# Substitutions in an antibody Fv against an Alteromonadales toxin

The target is a toxin from Alteromonadales, possibly a single domain of it: MSEYTLSNRAVDDLTRIYQYTVADFGIEQADAYLNGMQECFNLLASKPKIANNVTDIRAGYLRYLYRKHSIFFKVRTKDIFIVRVLHQQMKYELHLTS

The starting Fv, numbered sequentially along each chain, is: VH: QVQLVQSGAEVKKPGSSVKVSCKASGYTIFTSQMHWVRQAPGQGLEWIGYILLIFEEKEYNQKFKDKATITADESTNTAYMELSSLRSEDTAVYYCARLRNGALYWGQGTLVTVSS VL: DIQMTQSPSTLSASVGDRVTITCSASSSVSSVHWYQQKPGKAPKLLIYTTSNLESGVPARFSGSGSGTEFTLTISSLQPDDFATYYCHQTNNDYSTFGQGTKVEVK

Modelled complex:
Amino acid sequence: MSEYTLSNRAVDDLTRIYQYTVADFGIEQADAYLNGMQECFNLLASKPKIANNVTDIRAGYLRYLYRKHSIFFKVRTKDIFIVRVLHQQMKYELHLTS
Amino acid sequence: QVQLVQSGAEVKKPGSSVKVSCKASGYTIFTSQMHWVRQAPGQGLEWIGYILLIFEEKEYNQKFKDKATITADESTNTAYMELSSLRSEDTAVYYCARLRNGALYWGQGTLVTVSS
Amino acid sequence: DIQMTQSPSTLSASVGDRVTITCSASSSVSSVHWYQQKPGKAPKLLIYTTSNLESGVPARFSGSGSGTEFTLTISSLQPDDFATYYCHQTNNDYSTFGQGTKVEVK
């Protein structure tokens, strides 16, 4: 029984993802995408070590790429805490060149 | 080239507030911690807190929890620190600093002078 | 809360001297960072992650240590090296600085 908890901001992120996906691809595709993401959350809760550390951003946080979105989370005593779900093309992945 | 450029020196009366800005260039503040550190005249370095926008995280030194408010604006790539209820002992140079590999890379500092 | 204690607080030295500054942590830390500060200037990173020399920093600076004891060494002090030096750690979510070591002309 894998457990995960969504932050309030992660719930907002998922809501926006659903809305975008419905607008672009319809309800069936949006439902499938979010169901797959929920399965991914359960996988991460059971096997958090498949994710990558993001210590350059913040120690103790992990990142996992699910299709077009990065799932950011941390491991807690009884669950994983999903902090953000951000599109892979957000500026967090694109750094300003020096 | 990474740069942190802070707003200019301020002279304030006791009881007022001040907001110091820190404009970053050469990187995005969205995924980087921005720290604030103060140095009173003739004193050492004192950590105030940080902000990390991607996770909506802020942490404060307990000493400054009711004194300082750290914010940031991703669209202008600028961090801010506001000090409230200023007193003469708040006279110090205030630095912003980017965290990278656990180490700090500093802005030029902002002198805040609180005098009657 | 990890406290960082530097020794000595003040050090009088001459050009050419070997200078050693120590930093002791109240509990084990993974690494420390070292900064140089001159009057009226911001701190400048010298050494990160205990022993890595920051770009543009002269090779006479070196760092070492582990656990609770760390050192900054200047192999042959130069006129530009009279300054105050700080050690720093960032364990978890909290930064702590040593109180500083002033290196001044003998």

All structures and binding effects described here are computed, and none has been tested by experiment.

## Heavy-chain F55L

In the starting design, our first reference, heavy-chain Phe55 of CDR-H2 sits among the toxin's Ile57, Arg58, Tyr61, Phe72 and Val83. With leucine in its place, computed binding goes down. The mutant cannot be placed reliably on the toxin, so its contacts are unknown. Leucine is hydrophobic too, but it probably lacks the size and flat face to fill this site.

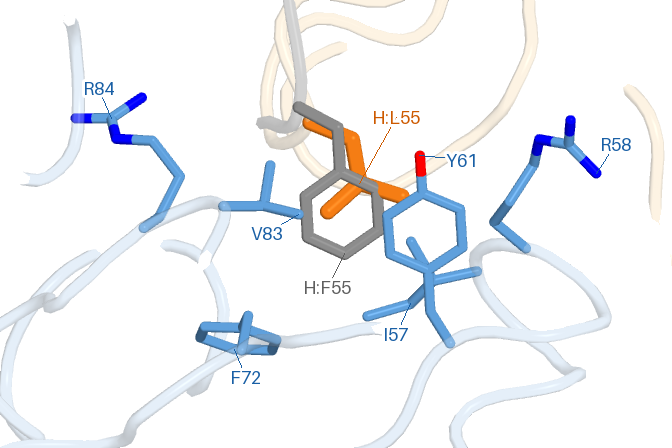
Heavy-chain F55L, overlaid on the reference pose near toxin Ile57, Tyr61, Phe72 and Val83, with the old side chain gray, the new one orange and toxin residues blue. In every panel, a dashed line is a polar contact in that particular model; the text follows the consensus of the predictions, so the two can differ.

## Heavy-chain T31L

Heavy-chain Thr31, in CDR-H1, rests against toxin Ile57 and Tyr92. The leucine mutant ranks lower than the reference, and its pose is uncertain. Although both neighbors offer hydrophobic surface, there may be too little room for a longer branched side chain.

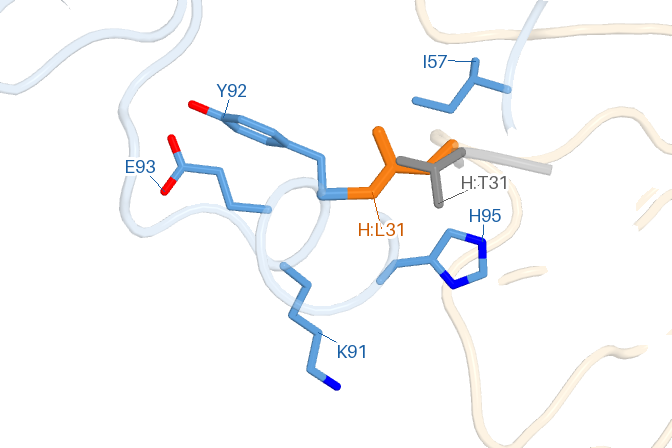
Heavy-chain T31L with toxin Ile57, Tyr92 and nearby residues.

## Heavy-chain S32N

The next residue, heavy-chain Ser32, makes no persistent contact with the toxin. Changing it to asparagine is predicted to stabilize the complex, and this mutant becomes the reference. Asn32 makes no persistent contact either, so the interface does not explain the gain. An effect on the shape of CDR-H1 is one possibility.

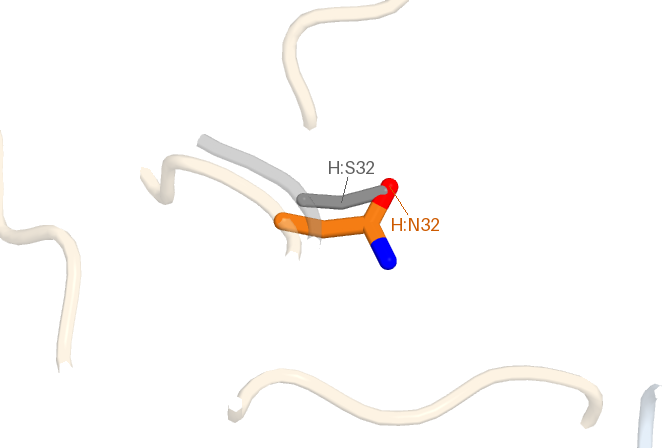
Heavy-chain S32N, with no toxin residue close enough to draw.

## Heavy-chain G26D

Heavy-chain Gly26, at the start of CDR-H1, only grazes toxin Thr97. Computed binding is essentially unchanged with aspartate, and the reference stays. The new carboxylate finds no steady partner on the toxin, which suggests that it simply faces solvent.

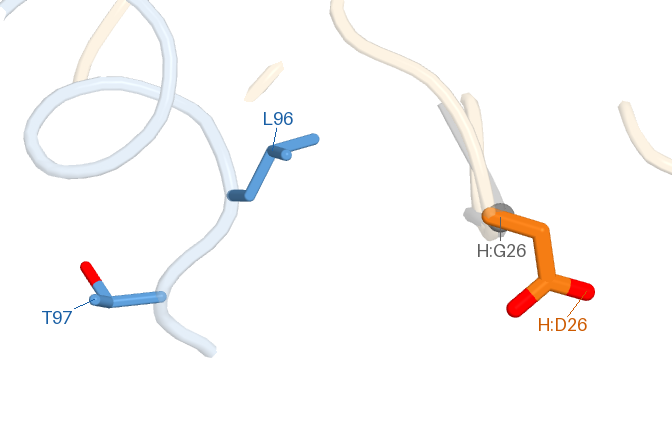
Heavy-chain G26D near toxin Leu96 and Thr97.

## Heavy-chain I54A

Heavy-chain Ile54 in CDR-H2 lies against the toxin's strand residues Phe72 and Leu86, and its backbone hydrogen-bonds to toxin Arg84. Trimming it to alanine sends computed binding sharply down. No dependable pose emerges. Alanine can still make backbone hydrogen bonds, so the likelier cause is the loss of hydrophobic bulk against the strands.

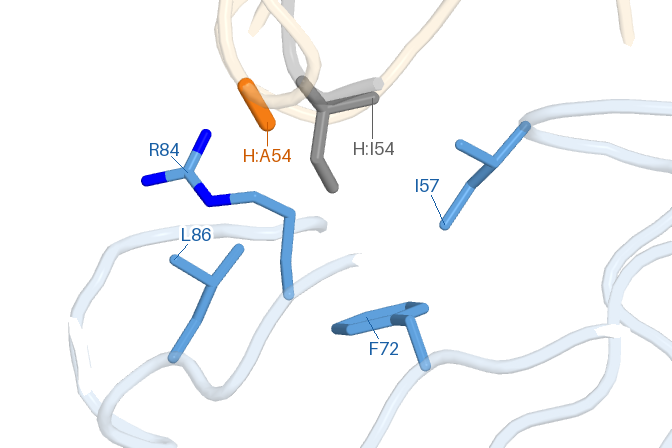
Heavy-chain I54A with toxin Ile57, Phe72, Arg84 and Leu86.

## Heavy-chain T31N and Y50W

Two substitutions come together here. In the reference, heavy-chain Thr31 touches toxin Ile57 and Tyr92 and hydrogen-bonds to the Tyr92 backbone, while heavy-chain Tyr50 in CDR-H2 just brushes toxin Arg58. The double mutant ranks much higher and takes over as the reference.

Asn31 keeps only the contact with Ile57, but Trp50 now lies against Arg58. Light-chain Asn92 in CDR-L3 also joins in, hydrogen-bonding to Arg58 through both backbone and side chain, and to the backbone of toxin Ala59. A broad indole is a good partner for arginine and might hold it where the light chain can reach it. Since the substitutions arrive as a pair, however, neither can be given the credit alone.

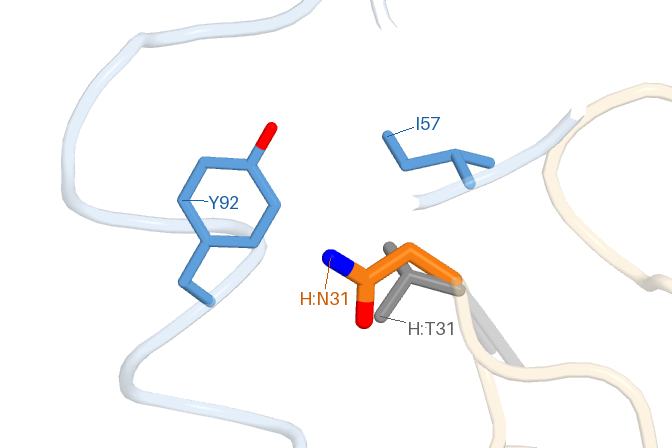
Heavy-chain T31N, one of the paired substitutions, with toxin Ile57 and Tyr92.

## Heavy-chain E56R

Heavy-chain Glu56 in CDR-H2 lies alongside Arg9, on a toxin helix, and forms a salt bridge with it. Reversing the charge is predicted to destabilize the complex severely. Arg56 still touches Arg9, so repulsion presumably replaces attraction. The disturbance seems to spread: light-chain Asn92 loses its backbone hydrogen bond to toxin Arg58 and its hold on Ala59.

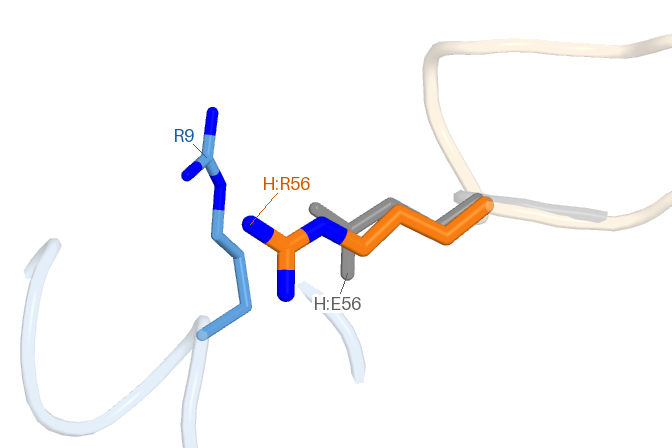
Heavy-chain E56R beside toxin Arg9.

## Heavy-chain N31L and F55H

Heavy-chain Asn31 touches toxin Ile57, and heavy-chain Phe55 occupies its site among Ile57, Arg58, Tyr61, Phe72 and Val83. When they become leucine and histidine, respectively, computed binding goes down steeply. The mutant has no trustworthy pose, and either change could be responsible. Leucine at 31 has already ranked lower on its own, and histidine offers a smaller, more polar ring to a largely hydrophobic site.

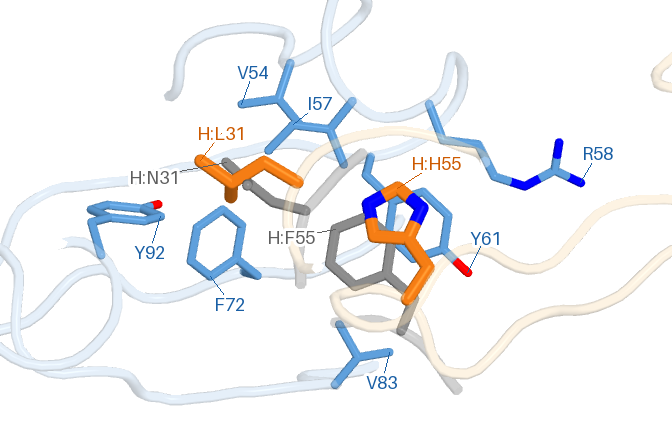
Heavy-chain N31L and F55H, overlaid on the reference pose with toxin Ile57, Arg58, Tyr61, Phe72, Val83 and Tyr92.

## Light-chain V32I

Light-chain Val32, in CDR-L1, has no regular contact with the toxin. The isoleucine mutant ranks about level with the reference and is not carried forward. Ile32 gains no steady contact, so the extra carbon appears to be accommodated without affecting the interface.

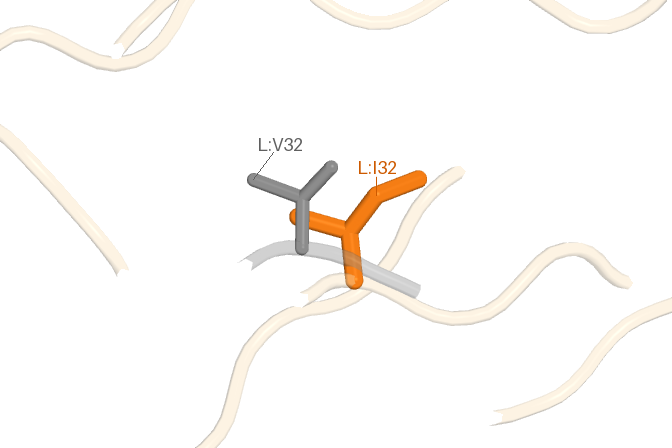
Light-chain V32I, with no toxin residue near enough to be shown.

## Heavy-chain I54P

In the current reference, heavy-chain Ile54 contacts toxin Ile57 as well as Phe72 and Leu86, and retains its backbone hydrogen bond to Arg84. Proline here is predicted to destabilize the complex greatly. The pose is too uncertain to inspect. Like alanine, proline lacks the reach of isoleucine; it also removes the backbone NH and restricts the loop, either of which could compromise the bond to Arg84.

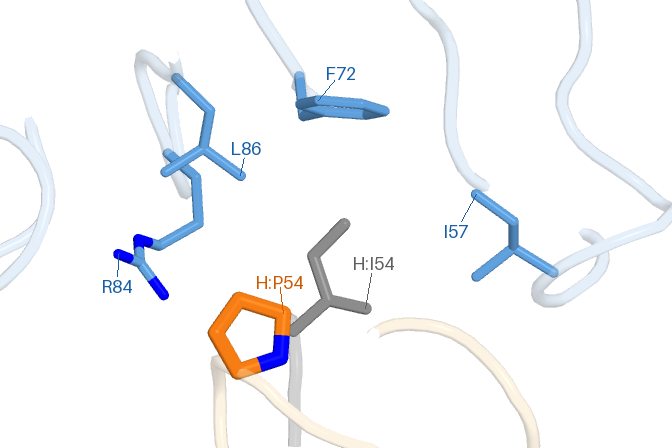
Heavy-chain I54P, overlaid on the reference pose with toxin Ile57, Phe72, Arg84 and Leu86.

## Heavy-chain F55Y

This substitution adds a hydroxyl to heavy-chain Phe55, whose ring contacts toxin Ile57, Arg58, Tyr61, Phe72 and Val83. The mutant ranks far lower. Tyr55 stays in the site and keeps those neighbors except for Arg58, but its hydroxyl makes no hydrogen bond to the toxin. Burying an unpaired polar group is costly, and the longer side chain may also be crowded. Being aromatic is apparently not enough here.

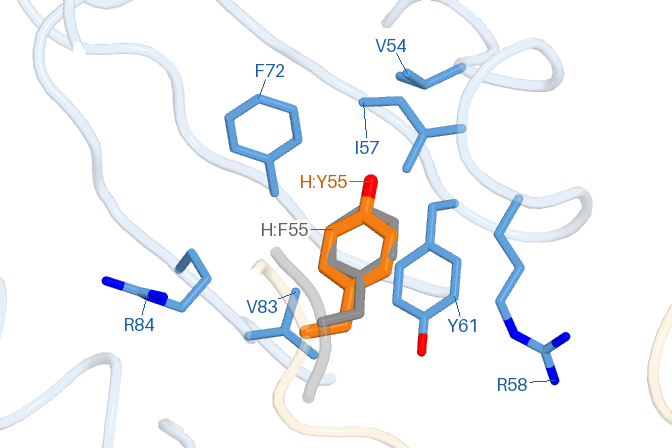
Heavy-chain F55Y among toxin Ile57, Arg58, Tyr61, Phe72, Val83 and Arg84.

## Heavy-chain G26V and W50Y

Heavy-chain Gly26 now lightly touches toxin Leu96, and heavy-chain Trp50 lies against toxin Arg58. With valine at 26 and the original tyrosine back at 50, computed binding goes down a long way.

Val26 skims toxin Glu93 and Leu94, and Tyr50 makes only a glancing contact with Arg58. Light-chain Asn92 loses hydrogen bonds to Arg58 and the Ala59 backbone. Heavy-chain Asn31 leaves toxin Ile57, although heavy-chain Gln33 gains a hydrogen bond to that residue's backbone. Much of this reverses what came with Trp50, and position 26 tolerated aspartate, so losing the indole is the likelier cause. Valine is not tested alone, though, and could also strain CDR-H1.

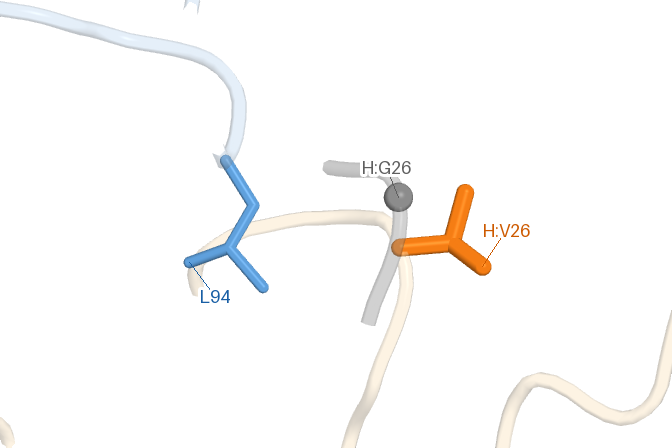
Heavy-chain G26V, one of the paired substitutions, near toxin Leu94.

## Heavy-chain L52F

Heavy-chain Leu52 in CDR-H2 nestles against Ile57 and Arg58 of the toxin loop. Phenylalanine is predicted to destabilize the complex strongly, and leaves the pose unresolved. The space beside this loop probably suits a compact aliphatic side chain better than a larger, rigid ring.

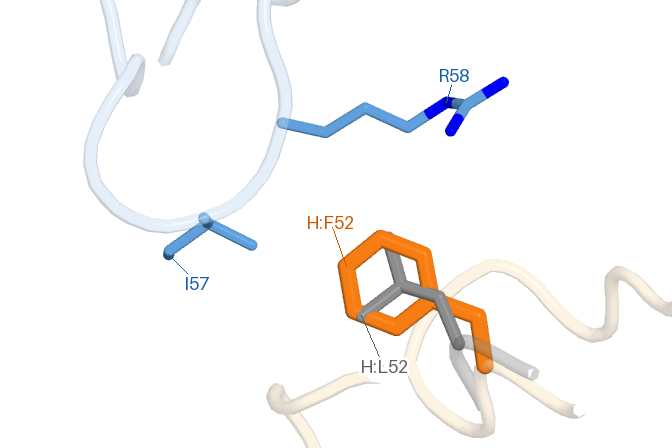
Heavy-chain L52F with toxin Ile57 and Arg58.

## Light-chain N92Q

Light-chain Asn92 hydrogen-bonds to toxin Arg58 and to the backbone of Ala59, and also rests against Ala59. The glutamine mutant ranks lower. Its pose shifts, and Gln92 keeps no steady contact with the toxin. The amide is the same, but an extra methylene plausibly carries it past the position where those bonds can form.

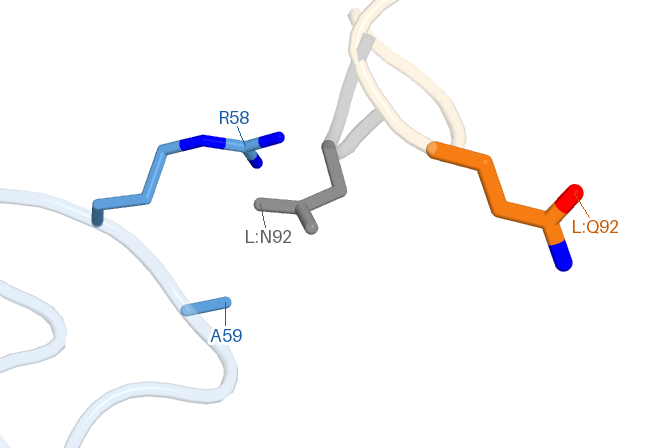
Light-chain N92Q near toxin Arg58 and Ala59.

## Heavy-chain F55L with Asn31, Asn32 and Trp50

Leucine is now tried at heavy-chain 55 in the current reference, where Phe55 still contacts toxin Ile57, Arg58, Tyr61, Phe72 and Val83. Computed binding goes down, this time by a large margin. Once more the mutant has no reliable placement. The gains made elsewhere do not seem to reduce the need for a phenyl ring in this site.

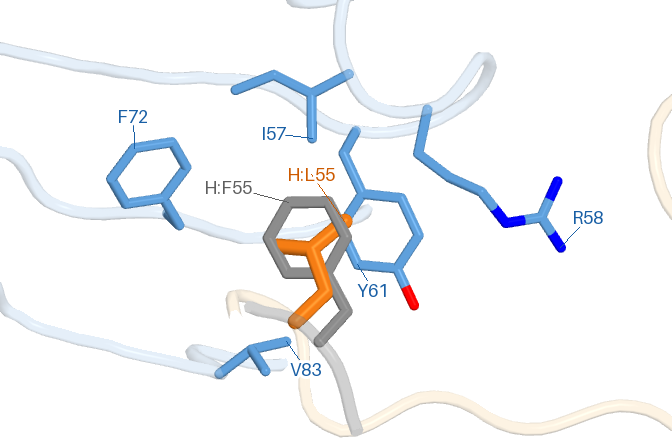
Heavy-chain F55L with toxin Ile57, Arg58, Tyr61, Phe72 and Val83.

## Heavy-chain L99R

Heavy-chain Leu99, in CDR-H3, has no lasting contact with the toxin. With arginine there, computed binding goes up, and the mutant becomes the reference.

Arg99 hydrogen-bonds to the backbone of toxin Thr55 and Asp56. Its length and guanidinium donors suit exposed loop carbonyls, to which leucine cannot donate a side-chain bond. Among other heavy-chain residues, Asn101 gains a backbone hydrogen bond to Asp56, Gln33 bonds to the Ile57 backbone, and Phe55 adds contact with toxin Arg84. In exchange, Asn31 loses touch with Ile57, and Glu57 gives up its packing against toxin Arg58 and Tyr61. The added polar contacts along the loop presumably outweigh these losses.

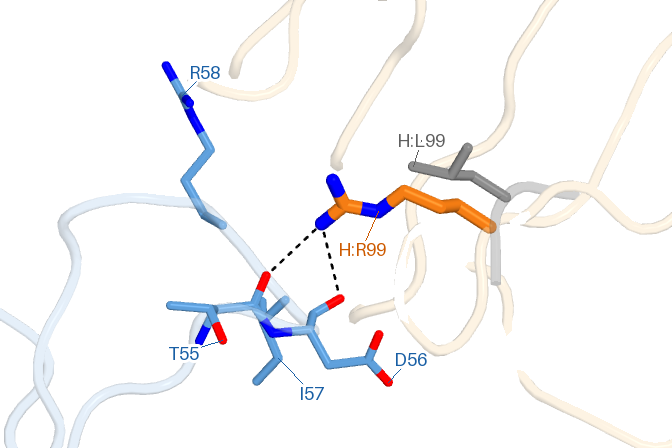
Heavy-chain L99R beside toxin Thr55, Asp56, Ile57 and Arg58.

## Heavy-chain E56R with Arg99

Heavy-chain Glu56 still forms its salt bridge with toxin Arg9 in the new reference. Replacing it with arginine is predicted to destabilize the complex, though less severely than before. Arg56 again ends up against Arg9, so the same loss of charge pairing is the likely explanation.

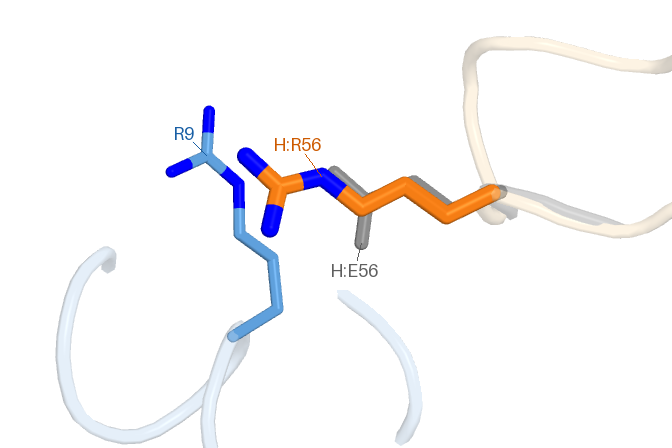
Heavy-chain E56R next to toxin Arg9.

## The final design and what the toxin favors

The best design carries heavy-chain T31N, S32N, Y50W and L99R, with the light chain unchanged. It ranks far higher than the starting Fv, and its interface is modeled with confidence.

Its sequence is: VH: QVQLVQSGAEVKKPGSSVKVSCKASGYTIFNNQMHWVRQAPGQGLEWIGWILLIFEEKEYNQKFKDKATITADESTNTAYMELSSLRSEDTAVYYCARRRNGALYWGQGTLVTVSS VL: DIQMTQSPSTLSASVGDRVTITCSASSSVSSVHWYQQKPGKAPKLLIYTTSNLESGVPARFSGSGSGTEFTLTISSLQPDDFATYYCHQTNNDYSTFGQGTKVEVK

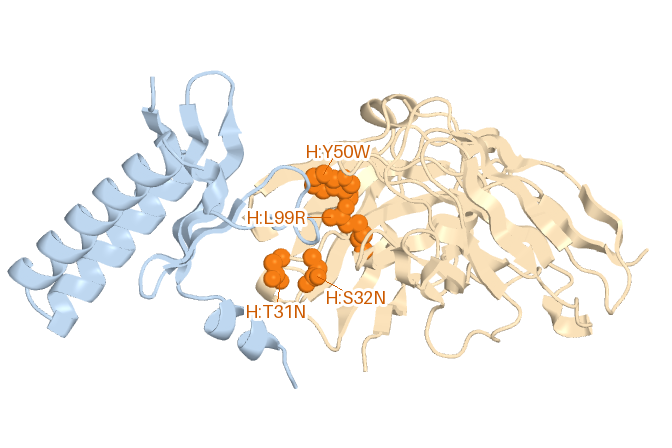
The final complex, with the toxin pale blue, the Fv pale orange and the side chains that differ from the start as orange spheres.

The predictions favor a closely fitted hydrophobic core built on CDR-H2. Heavy-chain 55 prefers phenylalanine among toxin Ile57, Tyr61, Phe72 and Val83. Heavy-chain 54 prefers the bulk of isoleucine against Phe72 and Leu86, with a backbone able to bond to Arg84, and 52 prefers leucine beside Ile57 and Arg58. Heavy-chain Phe30, never varied, extends this surface to toxin Leu86 and Tyr92.

Around the core, the models favor partners for the toxin's arginines and loop backbone. Arg9 calls for an acid at heavy-chain 56. Arg58 is met by heavy-chain Trp50, whose benefit is inferred from double mutants, and by salt bridges from heavy-chain Glu57 and light-chain Asp93, neither of them varied. A long hydrogen-bond donor, arginine at heavy-chain 99, reaches the backbone of toxin Thr55 and Asp56, while heavy-chain Gln33 and Asn101 also bond to this loop. Asparagine is favored at heavy-chain 32 for reasons the contacts do not reveal, and over glutamine at light-chain 92, although that residue's bonds are absent from the final model.

The predictions argue against a positive charge facing Arg9, leucine or a polar ring at heavy-chain 55, alanine or proline at 54, phenylalanine at 52 and leucine at 31. Heavy-chain G26D and light-chain V32I, at positions with little or no contact, offer no computed advantage.